Nanobody designs against a HicB family antitoxin

The target, a type II toxin-antitoxin system HicB family antitoxin from Bdellovibrionota: MKYKGFIGKVEYDESGKVFHGEVLGVADTITFQGQSVKELEKAFKDSVDDYLEFCKQEGLEPQKSVSGETRLRMGEERHIKVALISEQEGKSMNEWLIEAIDQKIKQNAG

The starting binder, a nanobody of 125 residues: QVQLVESGGGSVQAGGSLRLSCAASGNTSSIRAMGWFRQGPGKEREGVASIFRFTGVTYYTDSVKGRFTISQDNAKNTIYLQMNSLKPEDTAMYFCAGLTKFSSGLLEPGEYDYWGRGTQVTVSS

The site on the target combines a strand, I30 to Q33, with the loop before it and an acidic helix face bearing D46, D49, D50 and E53. The binder's CDR2 loop faces the helix, while CDR3 reaches both helix and strand. Numbering is sequential along each chain and follows no antibody scheme. Target residues are always labelled as such, and all others are the binder's. Every structure and every effect on binding here is predicted by computer, not measured.

Q: The starting binder is the current lead. What follows from replacing F with N at position 54, F with M at 102 and S with D at 104?

A: The design is predicted to bind far more weakly and cannot be placed reliably on the target. In the lead, F54 lies against the helix, F102 nestles among target I30, Y51 and F54, and S104 hydrogen-bonds to target A43 and S47. Any of the replacements could be responsible.

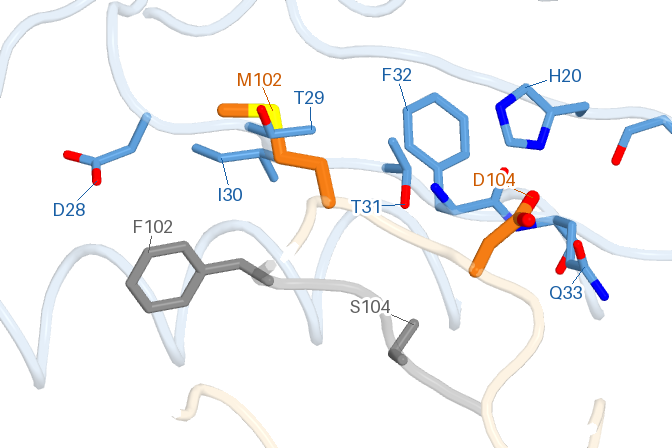
F to M at 102 and S to D at 104, overlaid on the lead's pose near target D28 to Q33, with old side chains gray, new ones orange and target residues blue. Each close-up shows one of several predicted models, with close polar atoms joined by dashes; the discussion ignores those that don't recur across predictions.

Q: What does S to A at position 103 do?

A: Predicted affinity is about the same, so the lead stays. This CDR3 residue loses its hydrogen bond to target T31 but still rests against it, suggesting that the hydroxyl is dispensable.

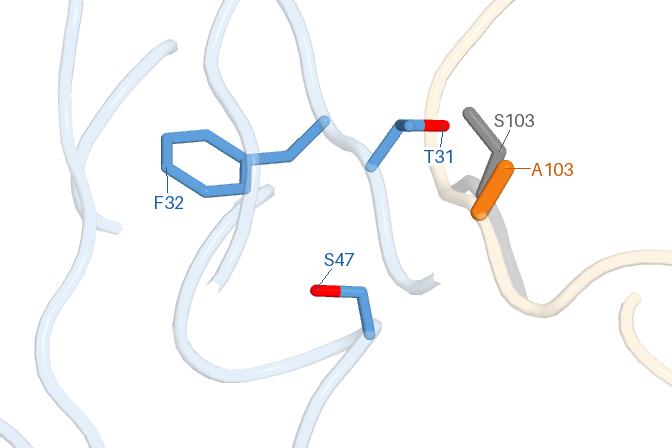
S to A at 103, with target T31, F32 and S47.

Q: How about Y to S at position 59, K to R at 101 and S to R at 103?

A: The modelled interface deteriorates. R103 gains hydrogen bonds to target H20 and Q33, and R101 keeps the contact with target T29. The short S59, however, loses tyrosine's hydrogen bond to target D46, which may outweigh the gains.

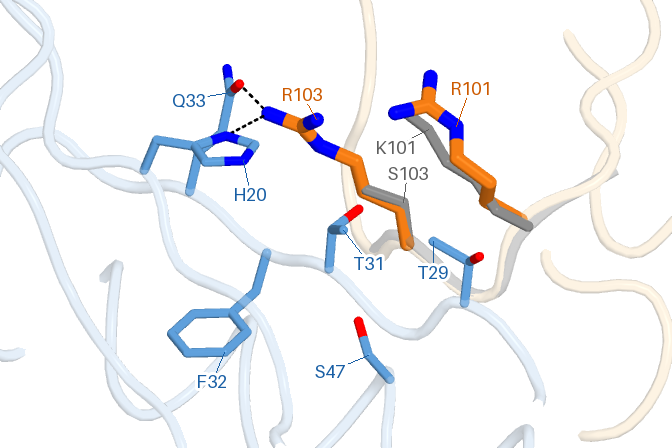
S to R at 103 and K to R at 101, with target H20, T29, T31 and Q33.

Q: What happens with V to A at position 57, in CDR2?

A: This design is predicted to bind worse. Alanine contacts target D46, which valine only grazes, but nearby F52 loses its contacts with target D46 and D50. Valine may help shape the loop.

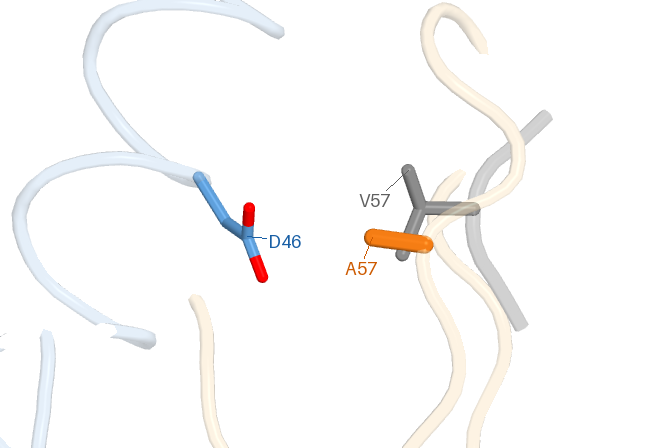
V to A at 57, beside target D46.

Q: What comes of S to G at position 104 with L to I at 107?

A: The design is predicted to bind more tightly and becomes the current lead. Where serine hydrogen-bonds to target A43 and S47, glycine pairs its backbone with those of target T31 and Q33, keeping a backbone bond to target S47. Losing the side chain plausibly lets CDR3 lie closer to the strand. I107 also settles against target Q33, whereas leucine has no lasting contact, so either replacement may contribute.

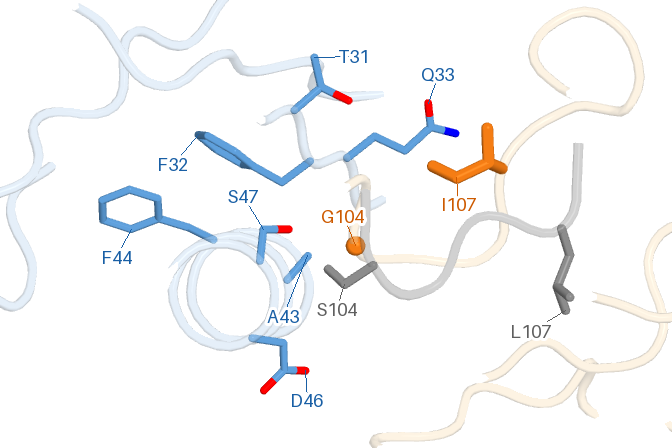
S to G at 104 and L to I at 107, with target T31, Q33, A43 and S47.

Q: How does the lead respond to R to S at position 53, S to A at 103 and E to T at 108?

A: Predicted affinity is higher, and all three replacements are carried forward. E108 only brushes target V18 and Q33, while T108 sits against both and hydrogen-bonds to the glutamine through backbone and side chain. That is the likeliest source of the gain, though it is not isolated. Position 53 stays at the fringe of target D50, and A103 gives up a hydrogen bond to target T31.

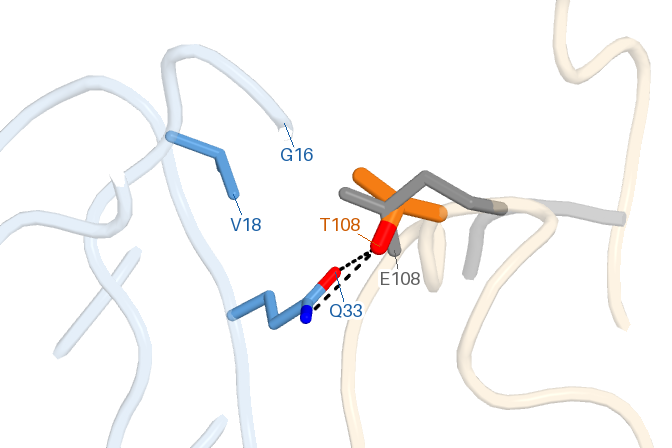
E to T at 108, with target G16, V18 and Q33.

Q: What is the effect of S to F at position 29, in CDR1?

A: Predicted binding is essentially unchanged, and the lead stays. Neither side chain has a steady contact with the target.

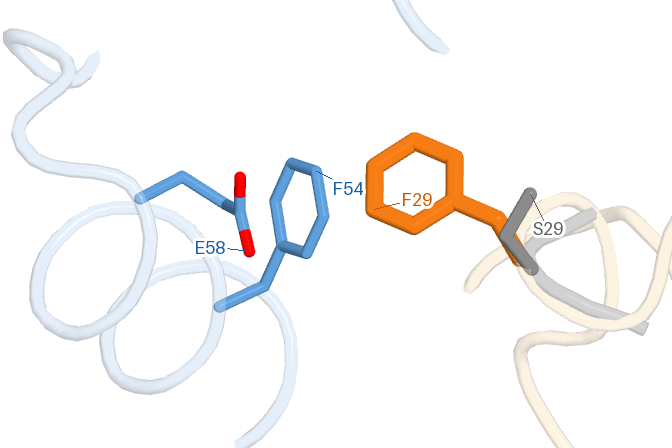
S to F at 29, with target F54 and E58.

Q: And L to I at position 106, in CDR3?

A: Predicted affinity is lower. Both residues only skim target Q33. Elsewhere, CDR2 gains helix contacts while T108 loses target V18, so branching nearer the backbone may act indirectly, through loop shape.

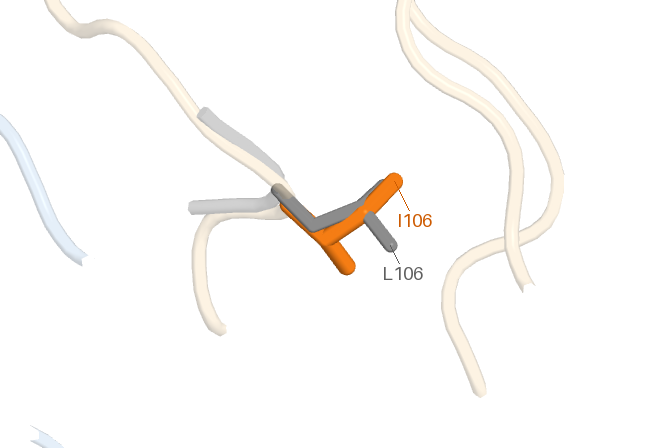
L to I at binder position 106.

Q: What does T to N at position 55 bring?

A: The modelled interface holds about level, and threonine stays. Asparagine keeps the backbone hydrogen bond to target D50. It loses the side-chain bond to that residue and the contact with target D49, but a new bond to the backbone of target D46 may compensate.

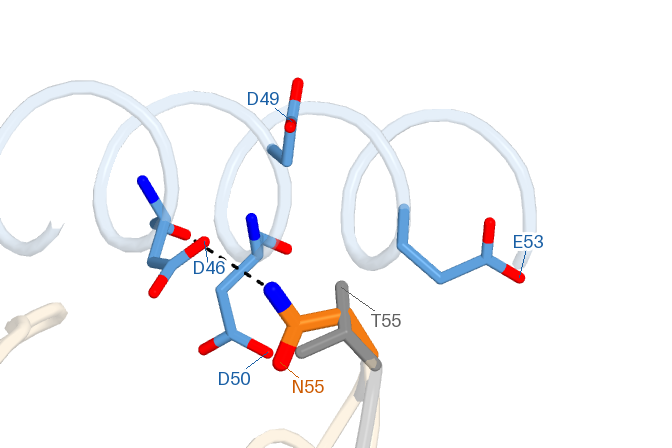
T to N at 55, with target D46, D49 and D50.

Q: How does a design with F to M at position 52, F to V at 54 and F to Y at 102 fare?

A: It is predicted to bind worse. M52 touches more of the helix, and Y102 keeps phenylalanine's contacts, but V54 loses the backbone hydrogen bond to target D50. That loss, or the added hydroxyl among largely nonpolar neighbours at 102, could explain the result.

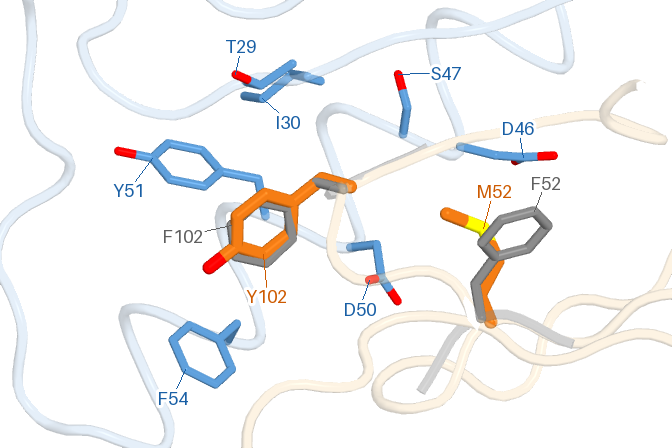
F to Y at 102 and F to M at 52, with target I30, D46, D50, Y51 and F54.

Q: What does V to A at position 57 do in the current lead?

A: Predicted affinity is far lower. Either residue touches target D46, and the only contact lost is between T108 and target V18. The contacts do not explain so large a drop.

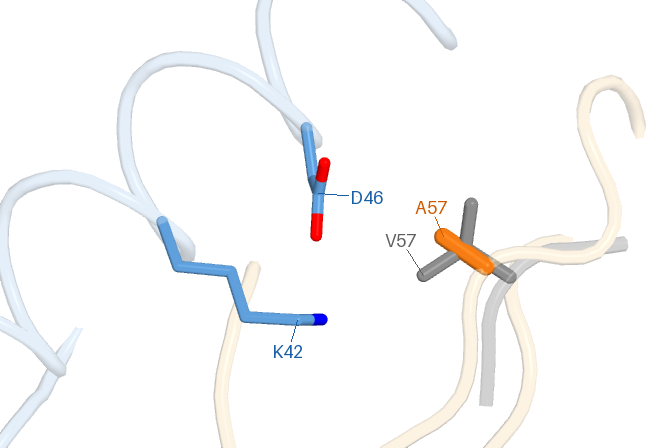
V to A at 57, with target K42 and D46.

Q: What about L to T at position 106 with I to S at 107?

A: The modelled interface deteriorates sharply, leaving no dependable binding arrangement. In the lead, I107 lies against target F32 and Q33, while L106 hardly reaches the target. Small polar residues probably remove nonpolar surface that supports both this contact and the loop.

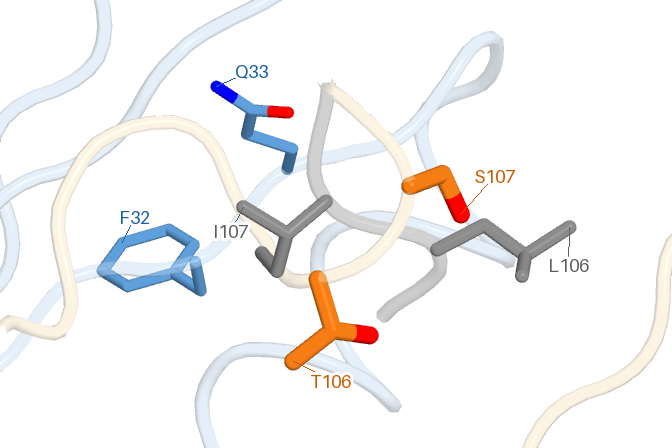
I to S at 107 and L to T at 106, overlaid on the lead's pose near target F32 and Q33.

Q: What results from G to D at position 104 and L to F at 106?

A: The design is predicted to bind much more weakly. D104 meets target A43 and S47 but loses glycine's backbone pairing with target T31 and Q33, and T108 loses some contacts too. Aspartate may be too bulky here, and its charge ill suited to the acidic helix. F106 remains marginal to the interface but could share the blame.

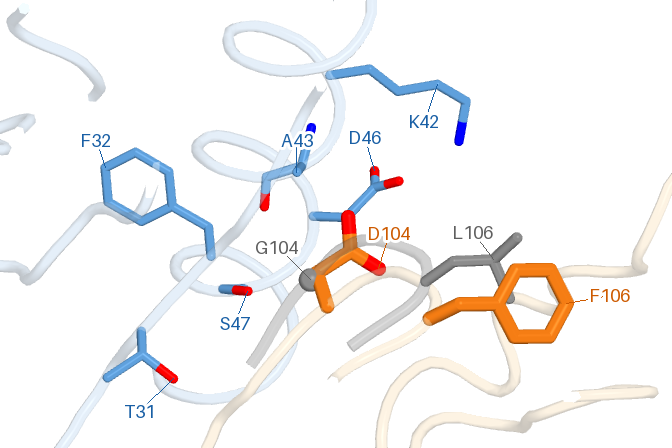
G to D at 104 and L to F at 106, with target T31, A43, D46 and S47.

Q: How do F to L at position 54, F to Y at 102 and G to E at 105 play out?

A: Predicted binding is far worse, and the binder's placement becomes uncertain. Both phenylalanines that contact target F54 are altered. Glutamate also adds bulk and charge where glycine just reaches target Q33 and A43. These effects cannot be separated.

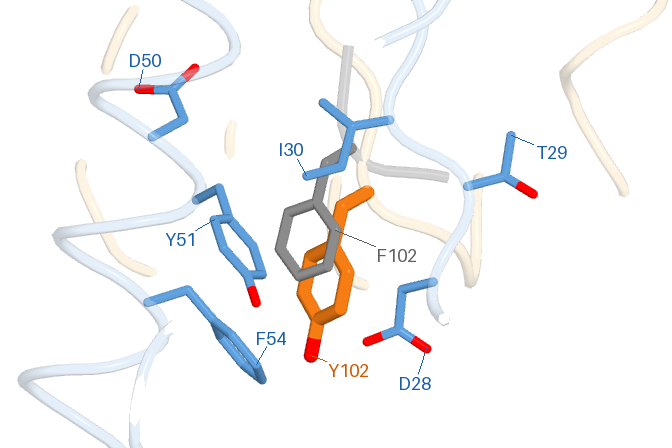
F to Y at 102, with target D28, I30, Y51 and F54.

Q: What happens with Y to E at position 59, F to M at 102 and L to T at 106?

A: Predicted affinity is much lower, with no trustworthy model of the complex. Glutamate puts a negative charge where tyrosine hydrogen-bonds to target D46, which may cause repulsion. Methionine lacks the ring that fits among target I30, Y51 and F54, and T106 may disturb the loop.

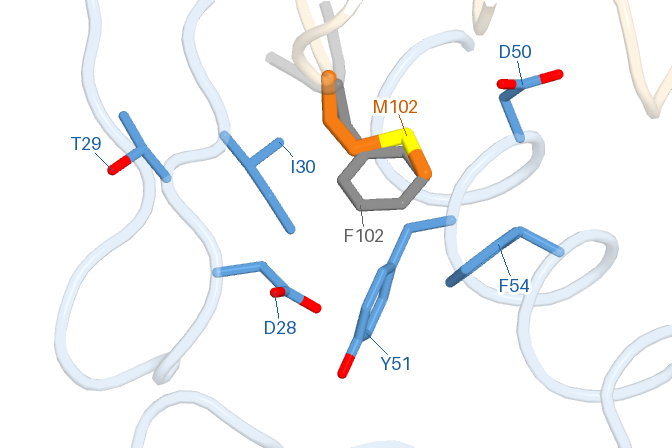
F to M at 102, with target I30, Y51 and F54.

Q: What follows from R to G at position 32 and G to P at 104?

A: This design is predicted to bind far worse and finds no convincing position on the target. Glycine removes the CDR1 side chain that leans on target F54. Proline has no backbone NH and restricts the chain, so it probably cannot reproduce the pairing of G104 with target T31 and Q33.

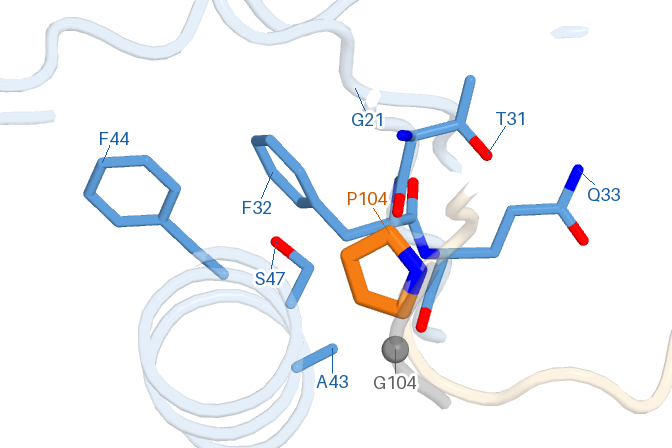
G to P at 104, overlaid on the lead's pose near target T31, Q33 and S47.

Q: What does A to G at position 33, in CDR1, do?

A: The modelled interface improves, making this design the current lead. Neither residue holds a contact with the target, so the contacts offer no explanation. Glycine might help the neighbouring loops settle.

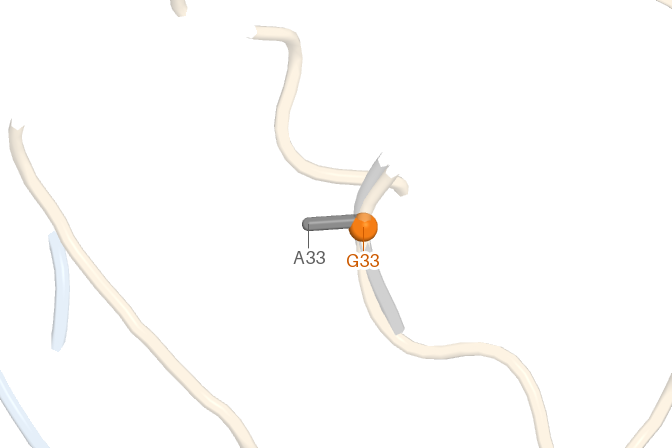
A to G at binder position 33.

Q: How about A to S at position 103 with E to S at 111?

A: The design is predicted to bind more weakly. S103 regains its hydrogen bond to target T31 and F52 gains helix contacts, while position 111 stays peripheral. However, I107 parts from target Q33, and T108 loses both its backbone bond to that residue and its contact with target V18. Those losses seem to count for more.

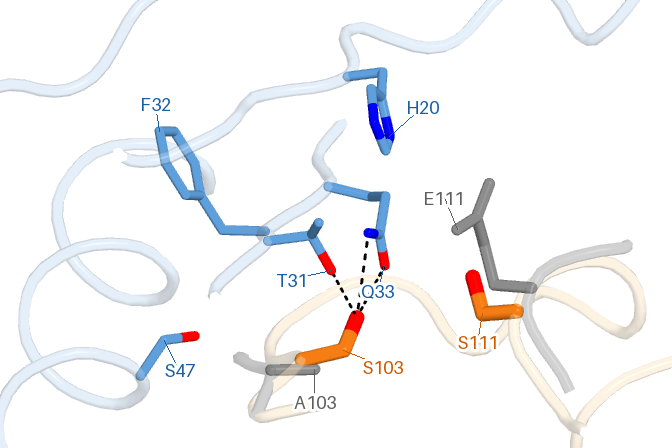
A to S at 103 and E to S at 111, with target H20, T31 and Q33.

Q: What comes of F to L at position 54, F to V at 102 and I to W at 107?

A: Predicted affinity is far lower, and no reliable complex emerges. Smaller side chains replace both rings that meet target F54, while a bulky one replaces the isoleucine beside target F32 and Q33. Gaps, crowding or both may be responsible.

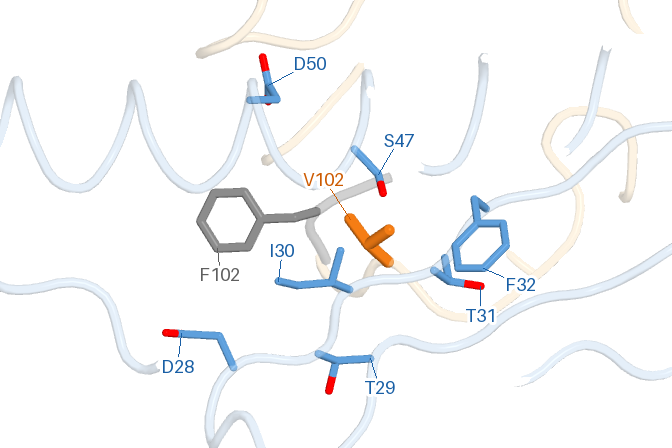
F to V at 102, overlaid on the lead's pose near target D28, T29, I30 and T31.

The best design overall is the lead that acquires G33: QVQLVESGGGSVQAGGSLRLSCAASGNTSSIRGMGWFRQGPGKEREGVASIFSFTGVTYYTDSVKGRFTISQDNAKNTIYLQMNSLKPEDTAMYFCAGLTKFAGGLITPGEYDYWGRGTQVTVSS

It carries A to G at position 33, R to S at 53, S to A at 103, S to G at 104, L to I at 107 and E to T at 108. It is predicted to bind far more tightly than the starting binder, with a confidently modelled interface.

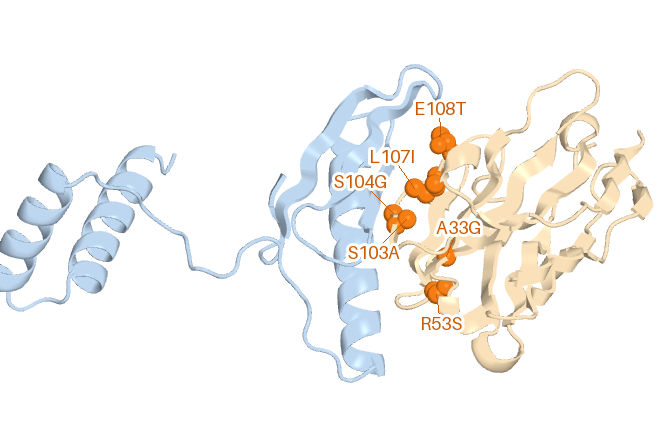
The final complex, with the target pale blue, the binder pale orange and side chains that differ from the start as orange spheres.

Against this target, the predictions favor a CDR3 that pairs backbone to backbone with target T29, T31 and Q33. Phenylalanine at 102 supplies part of that pairing and sets its ring among target I30, Y51 and F54, and glycine at 104 continues it. Compact, branched residues follow: nonpolar isoleucine at 107 against target F32 and Q33, and hydrogen-bonding threonine at 108 by target V18 and Q33. Position 103 can be small and needs no hydroxyl.

On the acidic helix, they favor phenylalanine at 54, threonine or asparagine at 55 beside target D50, and valine at 57 with tyrosine at 59 beside target D46. Glycine at 33 and leucine at 106 are preferred despite little or no target contact.

Single replacements argue against alanine at 57 and isoleucine at 106. Combined replacements, where blame is less certain, argue against aspartate or proline at 104, glutamate at 59 or 105, serine or tryptophan at 107, and giving up the phenylalanines at 54 and 102.